# Mutating a minibinder against a MaoC family dehydratase

The target was a MaoC family dehydratase from Chloroflexota.

Target sequence: MLTDLQEGADLPGINKEIRQENINRYADASGDHNPIHINEDYARETPLGGTVAHGMLMLAYISQMMTGAFGRNWLESGSLDVRFRAPARPGDTISVSGKITALDKAAEQDRVSCSVLCQNQNGESVITGIAEVKVSADEDSH

Starting binder sequence: QKLDPLAQFLPALEILKEEDPDVMRPFVEALKDGKVTGLYVDVDPEDGRARVRFFTPEDADDR

Folding the sequences together gives this model.
């Protein structure tokens, strides 16, 4: 599907279920134990009304889609410029999607710009923004 | 304490690797093996903007 890069093409989207278990595992492994992520009693009393996923975990979901779409090119040249629009909560299903918006061809590498979006099951935008990756100009012809 | 951005991001990727190992294992291994030399993460707490960037040794030349 993505061996034919062109403006307007959809990226291979993914769906992720937000689980408190994974939030807690990330907190332990990263050392980020802010109670808004892991303490339900504390989080319930905030304006958020419950625990929320770490932003870094959400950024990893986007990176998963980009790795599926662009493979090693994402690892070597990938970048994100995004905004967090809403929290992701335990029990949410997050759809991660994207679309190629520009393709700047060059002699050695093409620069591919993509819009990226995380939405929850209610259609709310959780993350919006832009991803960029460089692809060898001859890679898809070999 | 101040943590390296890659050290903060890698645990998230390990969780995703458990869920989808075919896609994620090469990515996680490349980061652990130093084939990607850096990760910049810049989060603006006021407006929620996040900028993330991966590097290879060649890209680390700052040019």
């Amino acid at each position: 599907m993505l061996t034919d890069l062109q403006e307007g093409a959809d990226l291979p989207g993914i769906n992720k279920e937000i689980r408190q278990e994974n939030i807690n595992r990330y907190a332990d492994a990263s050392g980020d134990h802010n109670p808004i992520h892991i303490n339900e009693d504390y989080a319930r009393e905030t304006p958020l009304g419950g625990t929320v996923a770490h932003g870094m975990l959400m950024l990893a979901y986007i990176s998963q889609m980009m790795t599926g779409a662009f493979g090693r090119n994402w690892l070597e040249s990938g970048s994100l410029d995004v905004r967090f629009r809403a929290p992701a909560r335990p029990g949410d299903t997050i759809s991660v999607s994207g679309k190629i918006t520009a393709l700047d061809k060059a002699a050695e590498q093409d620069r591919v710009s993509c819009s990226v979006l995380c939405q929850n099951q209610n259609g709310e935008s959780v993350i919006t923004g832009i991803a960029e990756v460089k692809v060898s100009a001859d890679e898809d012809s070999h | 304490q101040k943590l390296d951005p890659l050290a903060q991001f890698l645990p998230a990727l390990e969780i995703l690797k458990e869920e989808d190992p075919d896609v994620m294992r090469p990515f996680v291994e490349a980061l652990k093996d130093g084939k990607v030399t850096g990760l910049y993460v810049d989060v603006d707490p006021e407006d929620g903007r996040a900028r993330v960037r991966f590097f290879t040794p060649e890209d680390a030349d700052d040019r």

All structures were computer models, and the effects on binding were predicted from them rather than measured.

## 1. F9->K and V41->M

In the binder's first helix, F9 lay against target M56, L59 and A60, while V41, in its first strand, also touched M56. The two substitutions sharply reduced predicted affinity. No reliable bound arrangement emerged. A charge in this nonpolar patch was probably costly, although V41->M may have contributed.

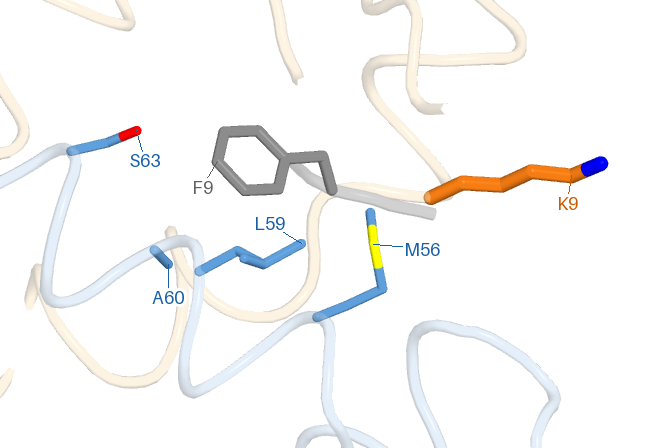
F9->K overlaid on the earlier design's pose, with the old side chain gray, the new one orange, and target M56, L59, A60 and S63 blue. Only one of the repeated predictions is pictured each time, with dashes for its possible hydrogen bonds; the description keeps to bonds found in a majority of the models.

## 2. L16->R and V41->M

This candidate paired V41->M with a mutation at first-helix L16, which touched target A60, Y61 and Q64. Predicted affinity fell steeply. The binder could not be placed with confidence. Arginine may have been too long and polar, but V41->M was again an alternative explanation.

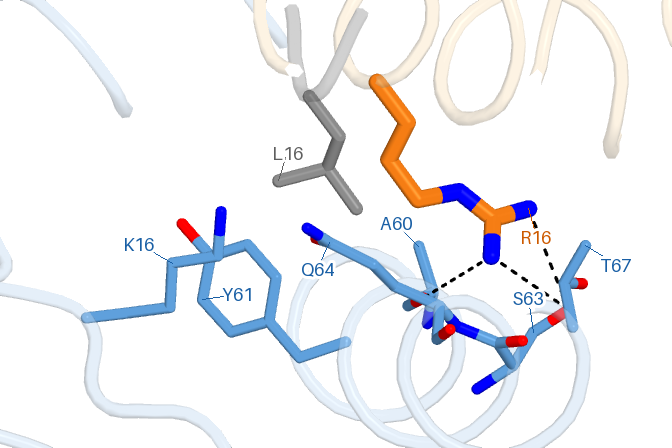
L16->R near target A60, Y61 and Q64.

## 3. A12->I and I15->E

On the same helix, A12 sat against target Y26 and L57, and I15 against target N22, R25 and Y26. Modelled binding trailed far behind that of the starting design. The pose was uncertain; crowding at position 12 and lost nonpolar surface at 15 were both plausible causes.

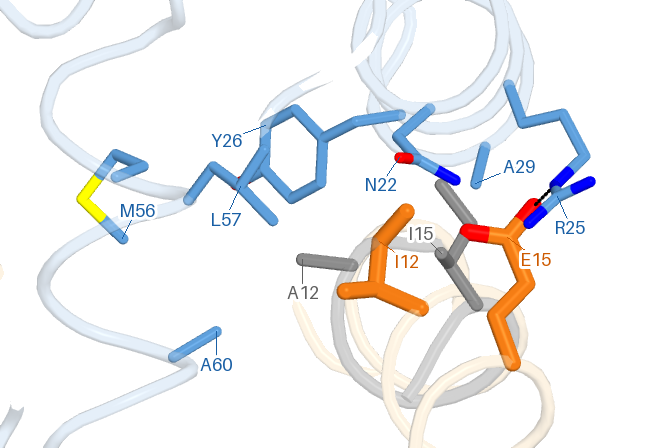
A12->I and I15->E beside target N22, R25, Y26 and L57.

## 4. P11->V, A12->D and D47->Y

Binder P11, next to A12, touched target Y26, A29 and S30, while loop residue D47 formed a salt bridge with target R83. The mutations appeared to impair predicted binding severely. No convincing complex formed, perhaps because aspartate brought a charge against target Y26 and L57.

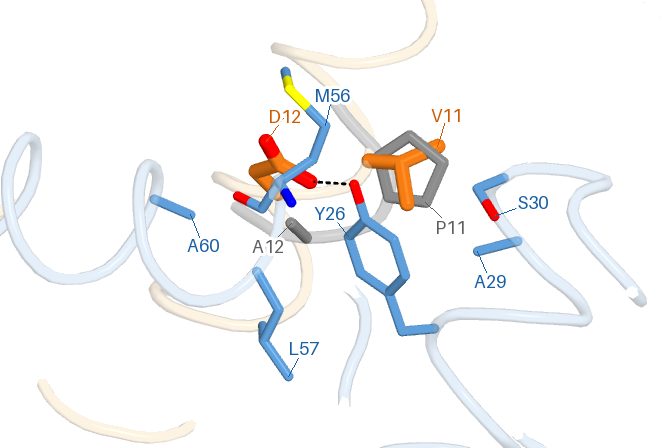
P11->V and A12->D near target Y26, A29, S30 and L57.

## 5. A12->F and F54->V

Here A12 changed together with F54, a second-strand residue resting against target W74, L75 and G78. The substitutions greatly reduced computed affinity. With no dependable pose, the cause remained open: phenylalanine may have overfilled one site, or valine underfilled the other.

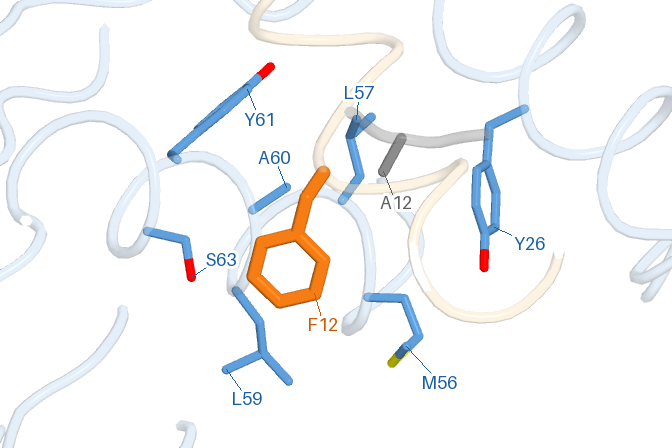
A12->F overlaid on the earlier design's pose, near target Y26, M56, L57 and A60.

## 6. P11->A and L16->V

Both mutations lay in the first helix, where P11 met target Y26, A29 and S30, and L16 met target A60, Y61 and Q64. Predicted affinity rose, and this candidate became the best design so far.

The smaller residues kept the same partners. Binder K2 also reached target G31 and D32, and binder L3 gained a backbone hydrogen bond to target S30. Removing proline may have relaxed the helix, or valine may have let it settle closer; the two effects were not separated.

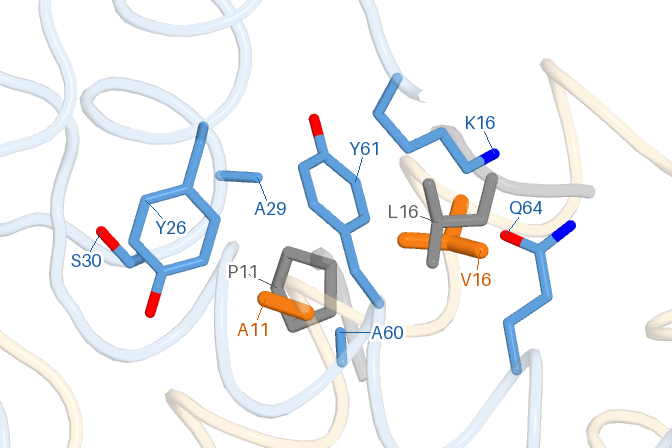
P11->A and L16->V with target Y26, A29, S30, A60, Y61 and Q64.

## 7. F27->M and G48->D

F27, in the binder's second helix, contacted target T67, W74 and L75, and second-strand G48 made a backbone hydrogen bond with target F84. Predicted binding resembled that of the best design so far, and the pair was not kept. M27 touched only target L75, while D48 preserved the backbone bond, suggesting that neither original residue was essential.

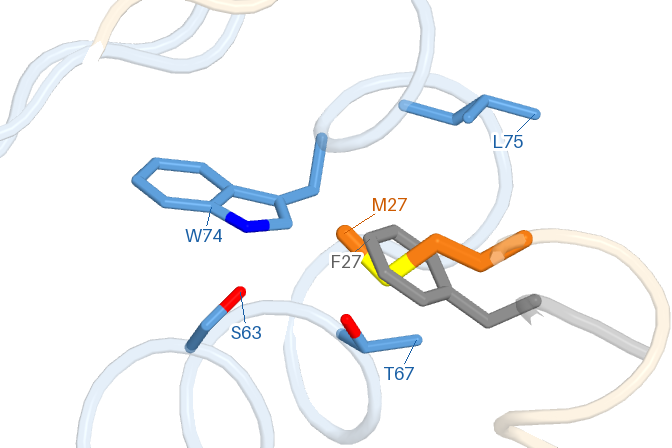
F27->M near target T67, W74 and L75.

## 8. F9->Y and L31->F

F9 covered target M56, L59 and A60, and second-helix L31 leaned on target L75. The mutations appeared to weaken modelled binding greatly.

Y9 kept target M56 and hydrogen-bonded to S63 but lost L59 and A60, while F31 found no lasting contact. Binder K35 also approached the similarly charged target R72. The new hydrogen bond probably could not repay the lost nonpolar packing.

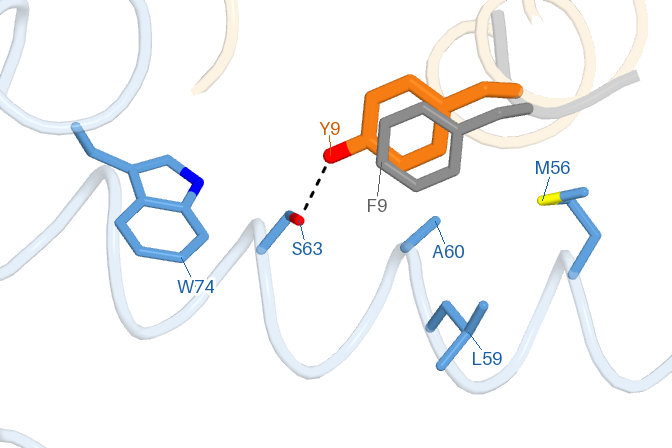
F9->Y among target M56, L59, A60 and S63.

## 9. R49->K and A50->I

On the second strand, R49 formed a salt bridge with target D81 and lay beside the positive target R83. A50 touched target L59 and F84 and bonded to the backbone of V82. The substitutions lowered predicted affinity substantially.

K49 kept the salt bridge and I50 the backbone bond. However, I50 left target L59, binder G48 lost its bond to target F84, and binder V52 lost its packing with target L80. The bulkier isoleucine may have pried the paired strands apart.

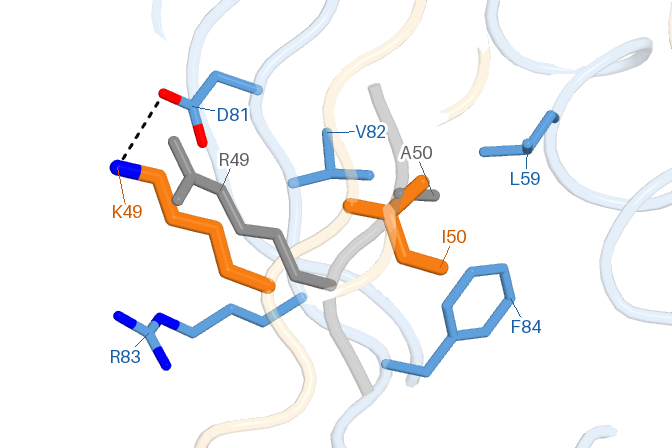
R49->K and A50->I with target L59 and D81 through F84.

## 10. M24->Q, A30->L and R53->S

In the second helix, M24 met target Q64 and T67, and A30 grazed target L75; strand residue R53 lay against target S79. Predicted affinity went down. L30 engaged target L75, but Q24 and S53 made only faint contact, and binder L3 lost its bond to target S30. These losses probably outweighed the added packing.

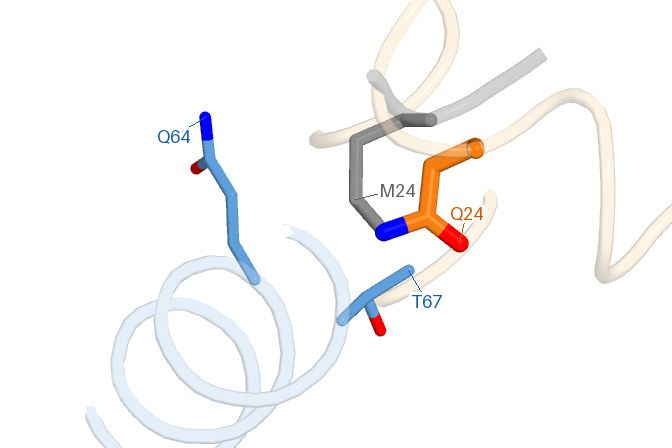
M24->Q beside target Q64 and T67.

## 11. Q8->W and V52->R

First-helix Q8 touched target M56 and hydrogen-bonded through its backbone to target Y26. V52 held target L80 through both packing and a backbone bond. Computed binding fell far short of that of the best design so far. No trustworthy pose was found, possibly because arginine disrupted the strand pairing or tryptophan crowded the helix.

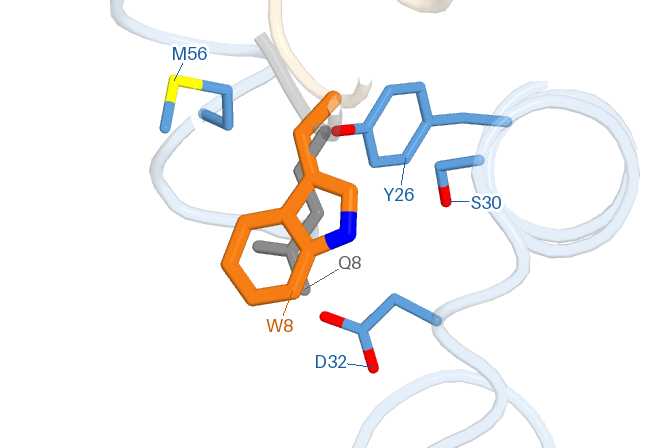
Q8->W near target Y26, S30, D32 and M56.

## 12. I15->F and V16->S

I15 now rested on target R25, Y26 and L57, and V16 on target A60, Y61 and Q64. The mutations appeared to damage predicted binding severely. F15 kept its partners and added target N22, but S16 only brushed the surface, and binder K2 and L3 lost their recently gained contacts. Position 16 probably needed more nonpolar bulk, although F15 could also have shifted the helix.

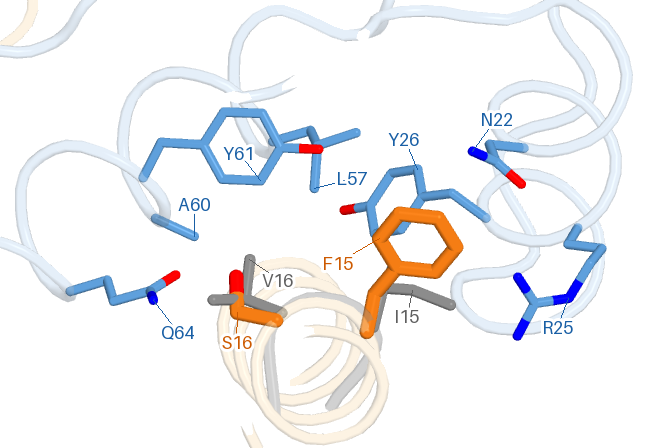
I15->F and V16->S with target R25, Y26, L57, A60, Y61 and Q64.

## 13. T37->V and D47->E

T37, in the first strand, had no stable partner on the target, whereas D47 paired with target R83. The substitutions enhanced predicted affinity, and both were carried forward.

V37 reached target L75 and E76, and E47 maintained the salt bridge. Binder A30 gained contact with L75 as binder V36 lost it. Exchanging threonine's hydroxyl for a methyl group likely suited the target leucine, though the longer acid may also have helped.

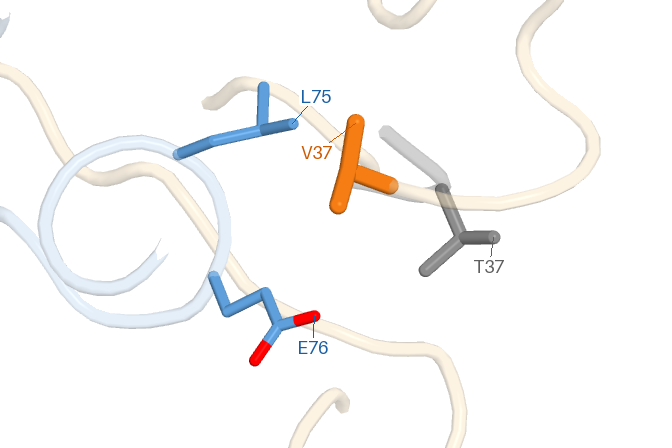
T37->V beside target L75 and E76.

## 14. Q8->R and A50->K

Q8 contacted target Y26 and M56, and A50 sat among target L59, V82 and F84. Predicted affinity dropped sharply. Both positions kept their backbone bonds, but R8 traded target M56 for S30, K50 lost target L59, and binder V37 lost its new contacts. Long, charged side chains probably fitted poorly at one or both of these largely nonpolar sites.

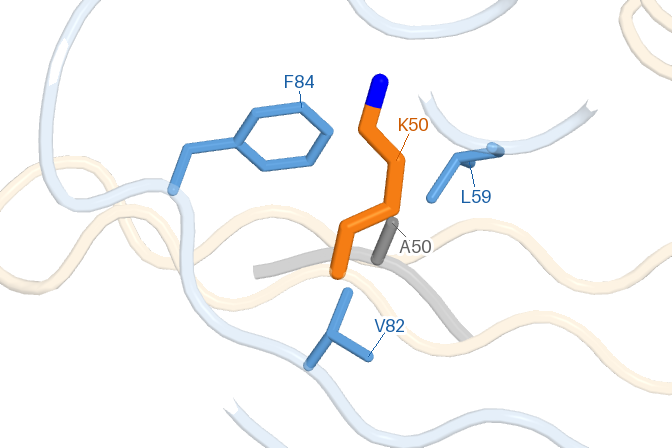
A50->K near target L59, V82 and F84.

## 15. F27->M, V36->E and P57->K

F27 still touched target T67, W74 and L75, while binder loop residues V36 and P57 made no persistent contact. Modelled binding surpassed that of the best design so far, and all three mutations were kept.

M27 touched only target T67, and neither E36 nor K57 engaged the target steadily. Binder T56 gained a backbone bond to target E76 and binder V52 reached target L59, although A30, V37 and A50 of the binder each lost some packing. The strand may have seated better, but the contacts did not reveal which mutation was responsible.

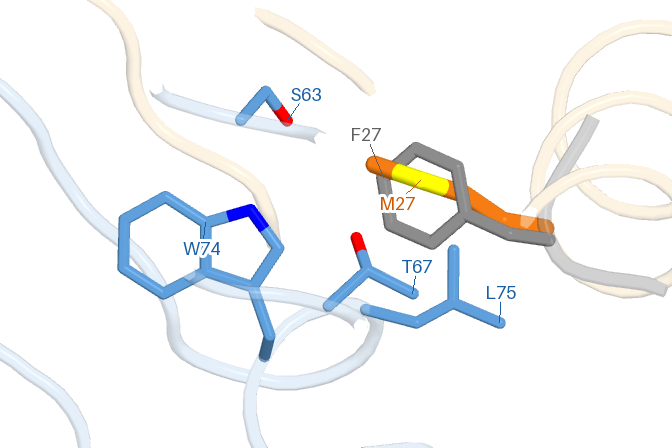
F27->M with target S63, T67, W74 and L75.

## 16. D22->E and D61->A

Neither D22, in the second helix, nor D61, near the binder's C terminus, touched the target consistently. The substitutions were about neutral for predicted affinity and were not retained. The new residues also stayed off the interface, which likely explained the result.

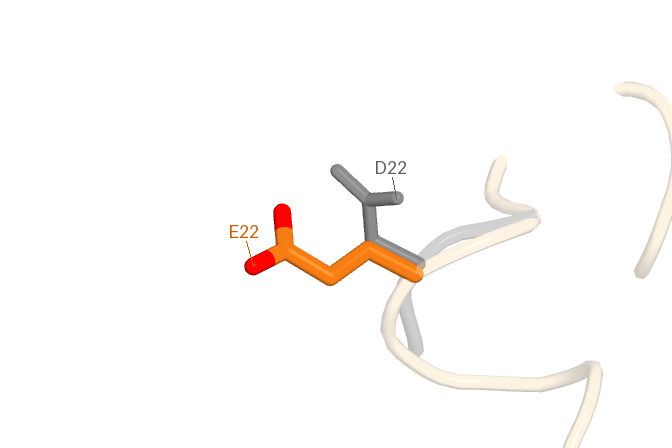
D22->E, with no target residue near enough to draw.

## What the predictions favored

Candidate 15 was the best overall, with far stronger predicted binding than the start and a confidently modelled interface. It carried P11->A, L16->V, F27->M, V36->E, T37->V, D47->E and P57->K.

Final binder sequence: QKLDPLAQFLAALEIVKEEDPDVMRPMVEALKDGKEVGLYVDVDPEEGRARVRFFTKEDADDR

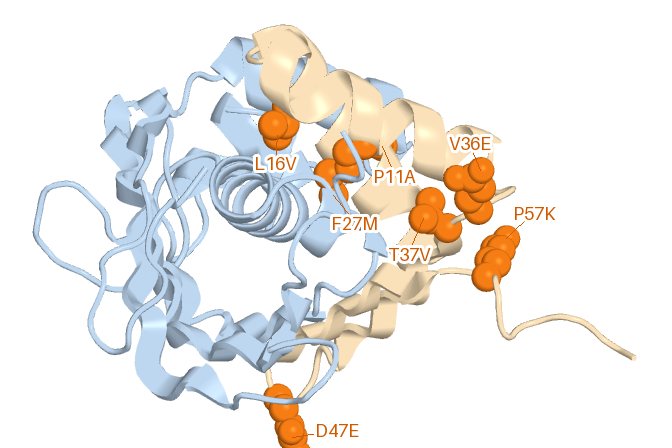
The final complex, with the target pale blue, the binder pale orange and the mutated side chains as orange spheres.

Because mutations came in groups, the preferences at single positions remained inferences. Against target Y26 and the helix spanning M56 to Q64, the predictions favored a closely fitting nonpolar binder face: phenylalanine at 9, alanines at 11 and 12, isoleucine at 15 and valine at 16. At its edge, binder E18 and E19 paired with target R25 and K16.

They also favored backbone pairing between binder residues 48 to 56 and target E76 to F84, with a small side chain at binder position 50, hydrophobic ones at 52 and 54, and an acid at 47 facing target R83. Nonpolar binder residues at 24 and 27 covered target T67, and those at 31 and 37 covered target L75.

The changes to avoid, by these predictions, were added bulk at binder positions 12 and 50, and charged or polar groups in place of the nonpolar side chains at the center of the interface.